The target is a bacterial DUF4186 domain-containing protein: MRNLDDIFKALSKSAFRSKFHLKGKDLDYLRSKSLPVILVHAQDFIAERLAPAVLENDGKQTPFRGHPVFVAQHATACCCRGCLQKWHYIAKGRALTPAEEAYIVAVLERWLLEETKKLP

The starting nanobody, numbered sequentially along its chain: QLQLQESGPGLVKPSETLSLTCTVSGGSSSISKDFNSWIRQPPGKGLEWIGHIYSGDYTNYNPSLENRVTISVDTSKNQFSLKLSSVTAADTAVYYCARGDFNSDDGFYFDYRGQGTLVTVSS

Computed backbone of the complex, before any changes:
């Protein structure tokens, strides 16, 4: 796990990660449901799709569309266990700890907040 | 063990509305906790994604169909539905409902899919 200021600085240098933005129906859905509700969805996605020690389709776990959290996961490199290891120093090959799940949700929260502040 | 079953009329007249229902049963099958999707396969062609609904209230549709498609849920019956308006012969296909709406750079993948139901659009 990393300091959030450090990981966001590193992400800003990645062309691939910097291209993801909330827009269209995903932005509208976040605004209509509110960030707290969207973060509850994020907790569920992390627990079910990333946390298990063994995942079917590892490396392709997070869709590119269909929910604002998915966009945030790709933007912050929280999209697969390989990316969590490379970018967030969270080892693959074991289940995520509750502390690691909370860390990922905090990363997603920060990105979503910054994204919605840019687009009033 | 999660199971999906499509139901609805197998024959629809041109210009009318195609209406299908998917019943989700077995296991921990709460319809409001996952993505619920409709896909179709026209005769001799590949699979085409129609759309999905997440949490009973967030829909996304294939842009080529979105002006004719409605997907909705009935949580009391653990069912979700497809309505496709103004059908033509081009809408003849095997229709599948699906759960777990996984997508990647290479296409669409589903954890669970129904057996499919043929809908023919004909006079």
């Amino acid at each position: 796990m990393r300091n959030l200021d450090d990981i966001f600085k590193a992400l800003s240098k990645s062309a691939f990660r910097s291209k993801f933005h909330l827009k269209g129906k995903d932005l509208d859905y976040l605004r209509s449901k509110s960030l707290p509700v969207i973060l509850v969805h994020a907790q569920d996605f992390i627990a079910e799709r990333l946390a298990p020690a063994v995942l079917e389709n590892d490396g392709k776990q997070t869709p590119f569309r269909g929910h604002p959290v998915f966009v945030a996961q790709h933007a912050t490199a929280c999209c697969c266990r390989g990316c969590l290891q490379k970018w967030h120093y969270i080892a693959k090959g074991r289940a995520l700890t509750p502390a690691e799940e909370a860390y990922i949700v905090a990363v997603l929260e920060r990105w979503l907040l910054e994204e919605t502040k840019k687009l009033p | 063990q999660l199971q999906l079953q499509e139901s609805g009329p197998g024959l629809v007249k041109p210009s009318e509305t195609l209406s299908l229902t998917c019943t989700v049963s077995g296991g921990s099958s709460s319809i409001s906790k996952d993505f619920n999707s409709w896909i179709r396969q026209p005769p001799g062609k590949g699979l085409e994604w129609i759309g999905h609904i997440y949490s009973g209230d967030y829909t996304n549709y294939n842009p080529s169909l979105e002006n004719r498609v409605t997907i909705s849920v009935d949580t009391s019956k653990n069912q979700f539905s497809l309505k496709l308006s103004s059908v033509t012969a081009a809408d003849t296909a095997v229709y599948y409902c699906a759960r777990g709406d996984f997508n990647s750079d290479d296409g669409f993948y589903f954890d669970y899919r129904g057996q499919g139901t043929l809908v023919t659009v004909s006079s």

All structures and binding effects here are computed predictions, with no experimental measurements behind them.

Introduced into the starting nanobody, our first reference, Tyr58Lys produces a predicted loss in binding. In CDR2, Tyr58 lies against target Lys25, Tyr29 and Gly66, and hydrogen-bonds to Asp26 and the backbone of Lys25 and Asp26. The lysine design cannot be placed reliably, suggesting that a flexible cation is a poor substitute for a ring tipped with a hydroxyl.

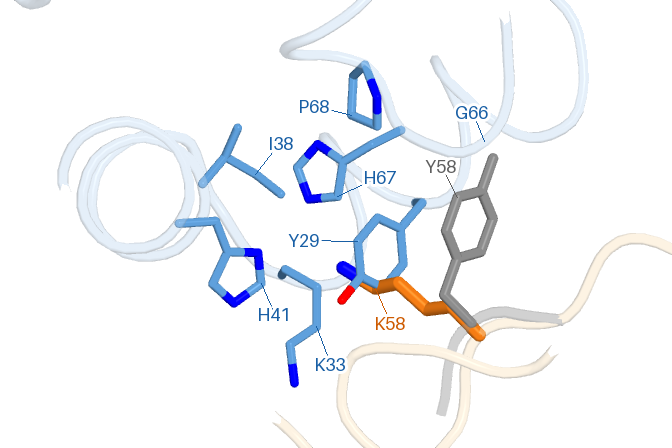
Tyr58Lys overlaid on the reference pose, with the old side chain gray, the new one orange, and target residues including Tyr29, Lys33 and His67 blue. Each close-up shows one of several predicted models, with close polar atoms joined by dashes; the description keeps to bonds found in a majority of the models.

If Tyr58Phe/Asp101Glu/Asn103Asp is applied, binding is expected to go down. Phenylalanine lacks the Tyr58 hydroxyl. In CDR3, Asp101 only grazes target Pro63, while Asn103 rests on that proline and hydrogen-bonds to the Phe64 backbone. No dependable pose emerges, and the mutations' effects cannot be separated.

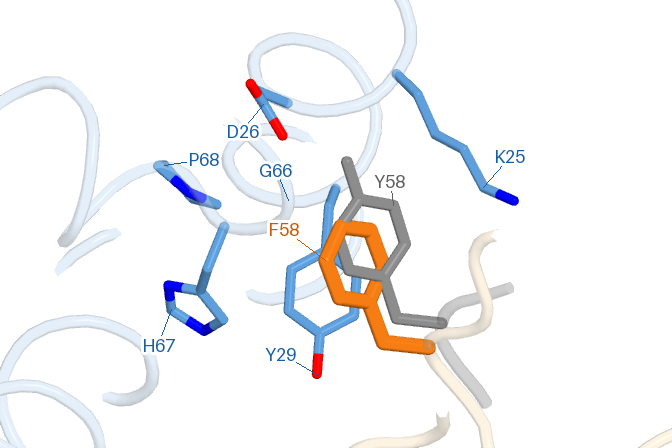
Tyr58Phe beside target Lys25, Asp26 and Tyr29.

The model says Asn60Asp weakens the interface. Asn60, in CDR2, just brushes target Lys25 and Gly66. An acid near a lysine sounds attractive, but the binding mode becomes uncertain, and those faint contacts do not explain why.

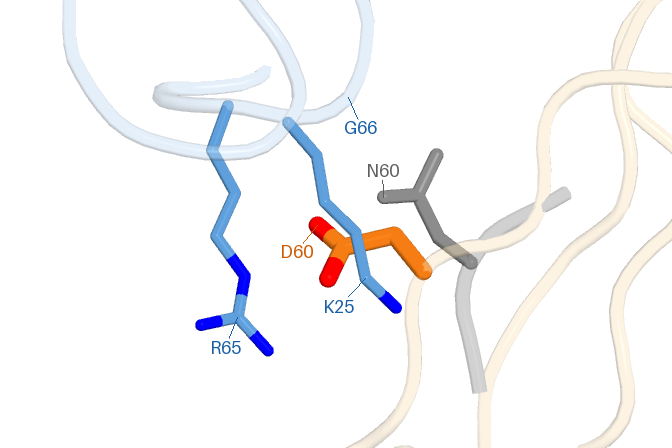
Asn60Asp near target Lys25, Arg65 and Gly66.

Tyr58Phe/Asn60Ile/Phe108Asp appears detrimental to predicted binding. It removes the Tyr58 hydroxyl, makes position 60 hydrophobic, and takes away the CDR3 ring that leans on target Arg65. Any of these could matter, and there is no trustworthy complex to inspect.

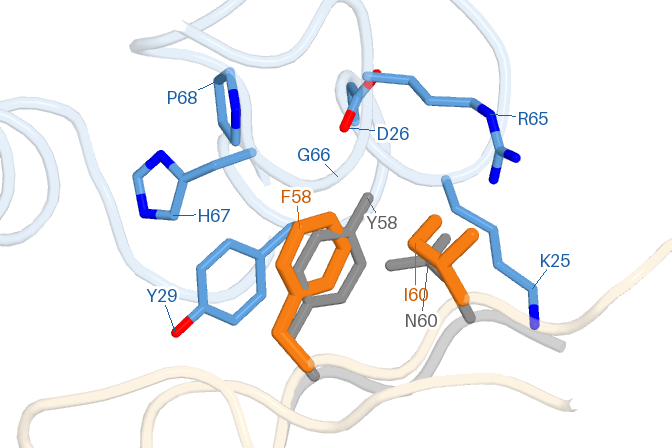
Tyr58Phe/Asn60Ile with target Lys25, Asp26, Tyr29 and Arg65.

Introduced into the reference, Phe102Glu/Phe108Trp produces a computed loss in binding. These CDR3 phenylalanines sit against target Lys60 and Gln61, and against Arg65, respectively. Glutamate could in principle pair with lysine, and tryptophan stack on arginine, but the design finds no convincing placement.

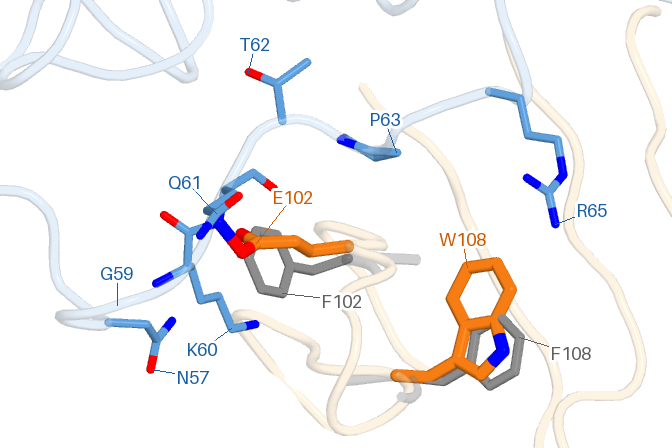
Phe102Glu/Phe108Trp near target Lys60, Gln61 and Arg65.

If Phe102Gly/Ser104Asp/Phe108Asp is applied, predicted binding goes down. Both of those rings disappear, and Ser104, which skims target Phe64, becomes an acid. Lost packing or a floppier CDR3 could be responsible, though the pose is too uncertain to tell.

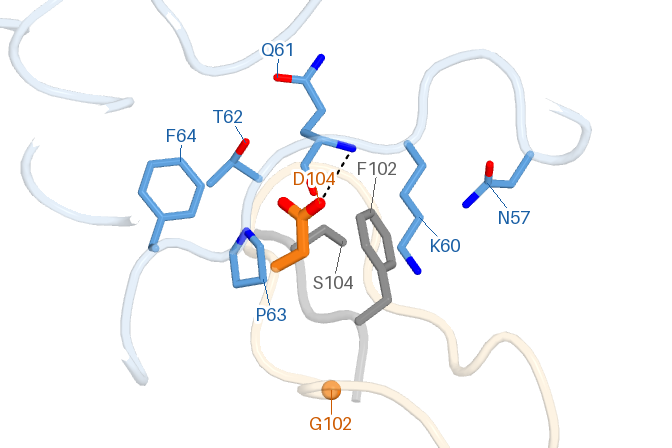
Phe102Gly/Ser104Asp alongside target Lys60, Gln61, Pro63 and Phe64.

The model says Tyr58Ala weakens the interface. A methyl group can neither cover target Tyr29 as the ring does nor hydrogen-bond to Asp26, and the design has no well-defined pose. Together with the lysine result, this suggests that the tyrosine is an anchor.

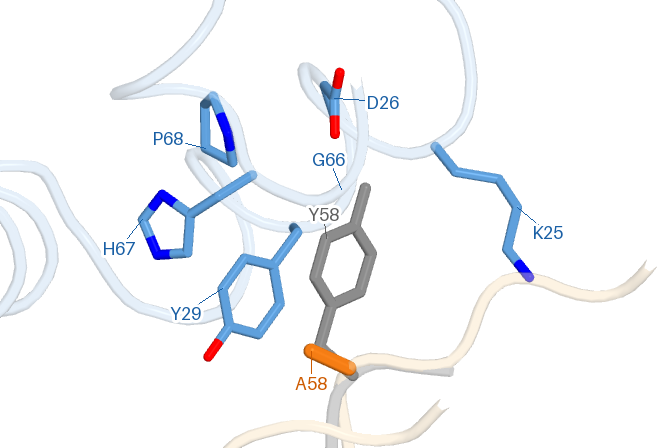
Tyr58Ala overlaid on the reference pose, near target Lys25, Asp26 and Tyr29.

Asn60Tyr appears detrimental to modelled binding. A large ring might build on the asparagine's marginal contact with target Lys25 and Gly66, but in this background the complex is not reliably predicted, leaving the cause open.

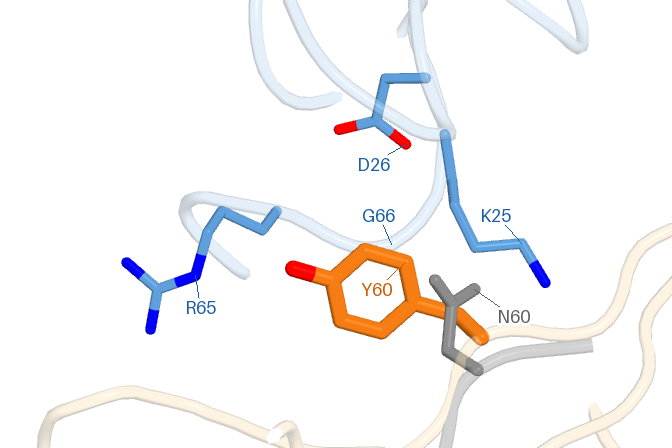
Asn60Tyr beside target Lys25, Asp26, Arg65 and Gly66.

Placed in the reference, Asn60Glu produces a predicted loss in binding. Glutamate offers more reach toward target Lys25 than aspartate does, yet it also yields no credible pose. A nearby opposite charge is apparently not enough.

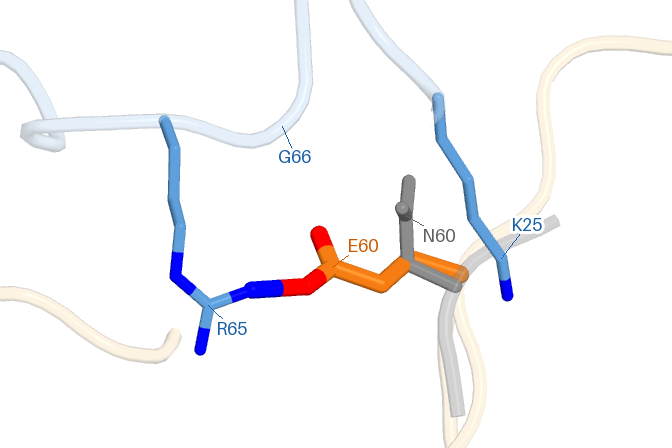
Asn60Glu with target Lys25, Arg65 and Gly66.

If Phe35Trp is applied, binding is expected to fall. Phe35, in CDR1, nestles against target Phe45, Gly66 and Phe70. The larger indole may fit this aromatic patch poorly, although no reliable structure confirms that. The starting nanobody remains the reference.

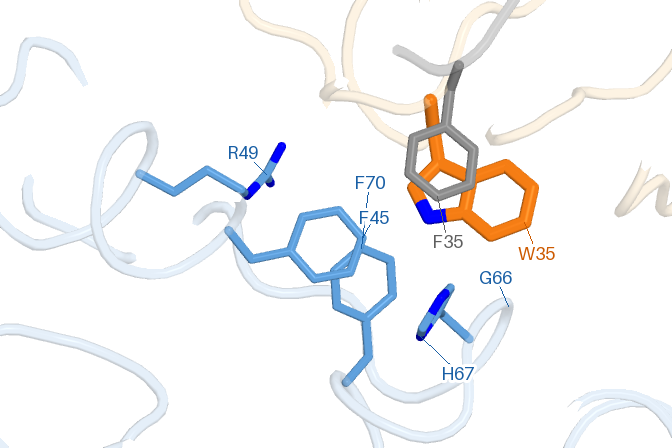
Phe35Trp among target Phe45, Gly66, His67 and Phe70.

The model says Asp101Pro/Ser104Asp strengthens the interface. Where Asp101 hardly reaches target Pro63, Pro101 packs against Arg49, Pro63 and Phe70. Its nonpolar ring plausibly suits that surface and may stiffen CDR3. Position 104 trades a glancing contact with target Phe64 for a salt bridge to Arg65.

Elsewhere, binder Trp49 meets target Arg65, binder Asn103 hydrogen-bonds to the target's Lys60 backbone, and binder Tyr109 hydrogen-bonds to target Glu56, while binder Phe35 leaves target Gly66. Neither mutation is tested alone, so the credit belongs to the pair, which carries forward in the new reference.

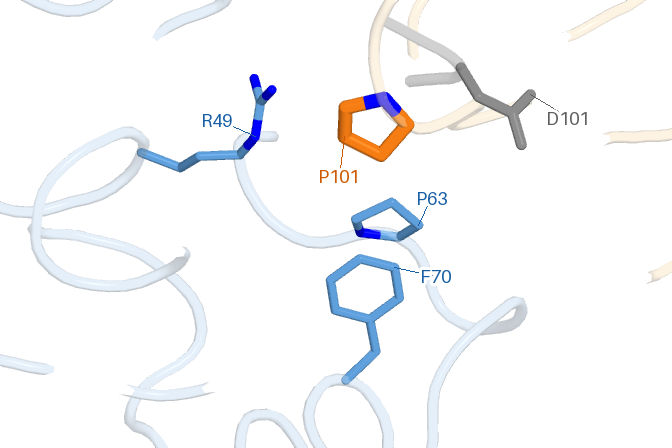
Asp101Pro with target Arg49, Pro63 and Phe70.

Asp111Asn appears beneficial to predicted binding. In the reference, this CDR3 aspartate forms a salt bridge with target Arg49, which asparagine only grazes. Binder Asp34 also loses its bridge to Arg49, and binder Trp49 comes off target Arg65. These losses do not explain the gain, though removing a charge from an acidic loop may help. This design becomes the reference.

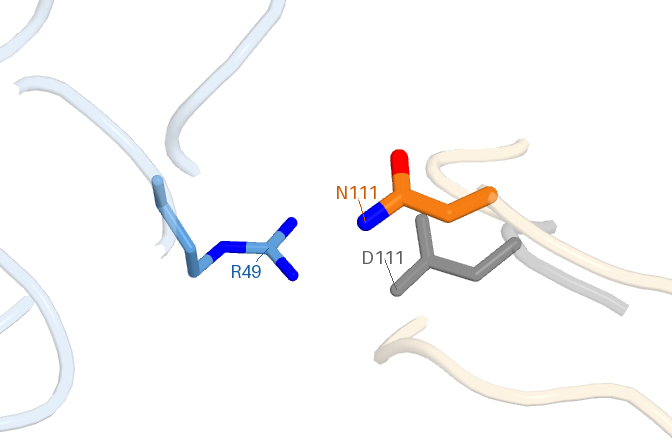
Asp111Asn next to target Arg49.

Introduced into that reference, Ser55Gly produces a computed gain in binding. The CDR2 serine lightly touches target Tyr29 and His41, whereas glycine makes no lasting contact, and binder Asp57 loses its hydrogen bond to Tyr29. Again the contacts offer no explanation; glycine may simply let the loop turn more comfortably. The mutation is kept.

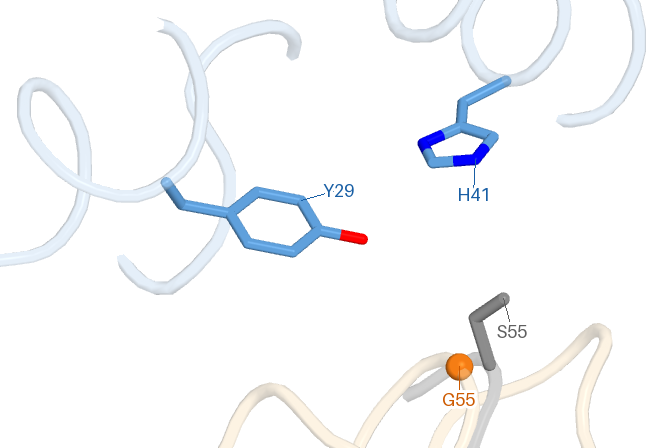
Ser55Gly near target Tyr29 and His41.

If Asn60Tyr/Phe102Gly/Tyr109Phe is applied, binding is expected to go up. Tyr60 lies against target Lys25, Arg65 and Gly66, which the asparagine merely brushes. In CDR3, the ring at 109 moves from target Asn57 onto the stretch from Lys60 to Pro63. Phe102 by now only skims target Pro63, and its replacement only skims Arg65, so dropping that ring may make room for Phe109.

Binder His52 gains packing and a hydrogen bond at the target's Gly66 backbone, and binder Asp57 regains its bond to target Tyr29. Binder Tyr58 and Asp106 stop packing against target Gly66 and Lys60, respectively. Since Asn60Tyr alone fares worse in the starting nanobody, its effect probably depends on the surrounding sequence. All three mutations enter the reference together.

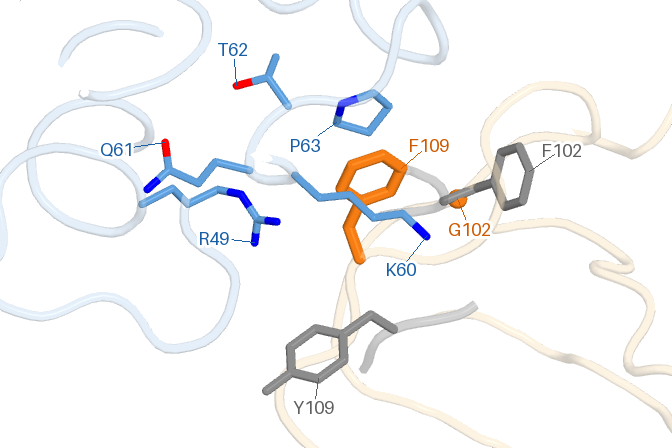
Phe102Gly/Tyr109Phe near target Arg49 and Lys60 through Pro63, with the old binder overlaid on the new pose.

The model says Tyr58Glu/Pro101Leu greatly weakens the interface. Glutamate removes the ring lying on target Lys25, Tyr29 and His67, and could repel Asp26. Leucine gives up proline's compact shape against target Arg49, Pro63 and Phe70. With no dependable pose, either or both could be responsible, and the reference stands.

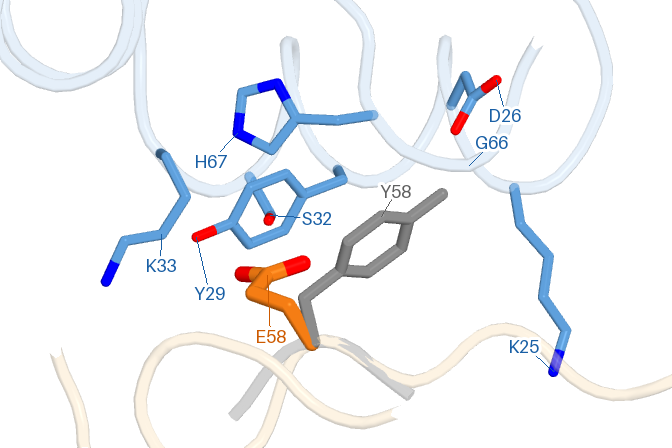
Tyr58Glu overlaid on the reference pose, beside target Lys25, Asp26, Tyr29 and His67.

Tyr60Asp/Asp105Gly appears strongly detrimental to predicted binding. Asp60 forms a salt bridge with target Lys25, but gives up the tyrosine's broad packing. In CDR3, Gly105 loses the aspartate's packing and salt bridge with target Arg65. Binder His52 lets go of target Gly66, and binder Asp57 loses its bond to target Tyr29. Binder Asp34 pairs with target Arg49 again and binder Asn103 settles against Arg65, but the new contacts apparently cannot compensate. Neither mutation is kept.

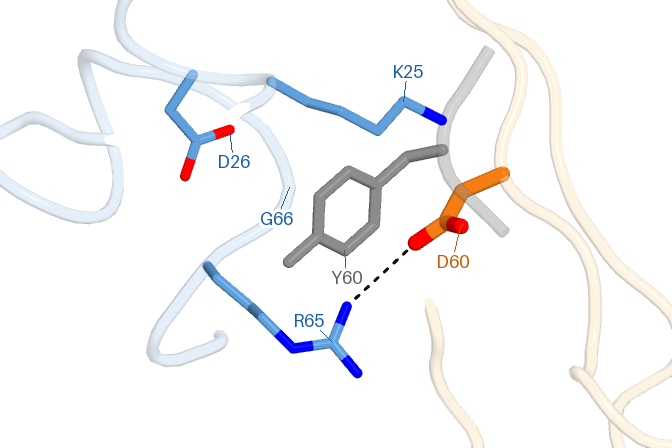
Tyr60Asp with target Lys25, Asp26, Arg65 and Gly66.

Introduced into the reference, Asp57Phe produces a large predicted loss in binding. This CDR2 aspartate hydrogen-bonds to target Tyr29 and forms a salt bridge with Lys33. Phenylalanine can do neither, and the design has no reliable placement, suggesting that this spot needs a small polar or acidic partner.

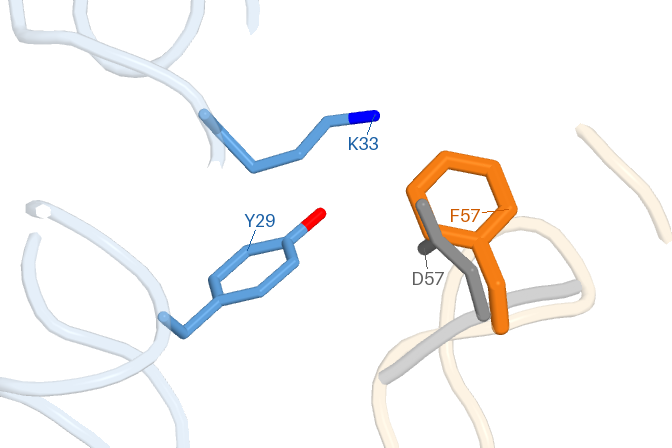
Asp57Phe overlaid on the reference pose, near target Tyr29 and Lys33.

The best design overall carries Ser55Gly/Asn60Tyr/Asp101Pro/Phe102Gly/Ser104Asp/Tyr109Phe/Asp111Asn. It is predicted to bind far better than the starting nanobody, although confidence in its modelled interface is only moderate.

Its sequence is: QLQLQESGPGLVKPSETLSLTCTVSGGSSSISKDFNSWIRQPPGKGLEWIGHIYGGDYTYYNPSLENRVTISVDTSKNQFSLKLSSVTAADTAVYYCARGPGNDDDGFFFNYRGQGTLVTVSS

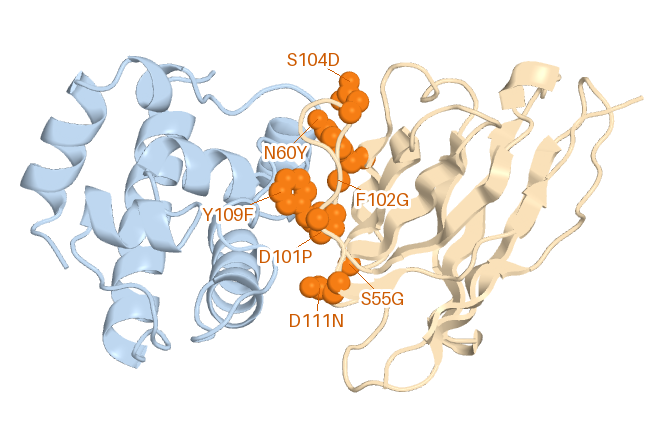
The whole final complex, with the target pale blue, the binder pale orange, and side chains that differ from the start shown as orange spheres.

Against the target's helices, the predictions favor aromatic side chains backed by well-placed polar groups. Binder Phe35 and Tyr54 cover the patch formed by target His41, Phe45, Phe70 and the adjoining loop residue His67. Binder Tyr58 supplies both a ring for target Lys25 and Tyr29 and a hydroxyl for Asp26, while binder Asp57 complements target Lys33.

Along the target loop from Lys60 to Gly66, they favor close packing from binder Tyr60, Pro101 and Phe109, with binder Asp104 and Asp105 pairing with target Arg65. The binder's polar His52, Asn103 and Asp106 hydrogen-bond to that loop's backbone. Most mutations in this region are supported only in combination, including glycine at binder position 102. Glycine at 55 and neutral asparagine at 111 each help as single mutations, despite little direct contact.

The predictions argue against replacing binder Tyr58, enlarging Phe35, or putting a hydrophobic ring at 57. They also discourage an acid at binder position 60: every design carrying one fares worse, even when it forms a salt bridge to target Lys25.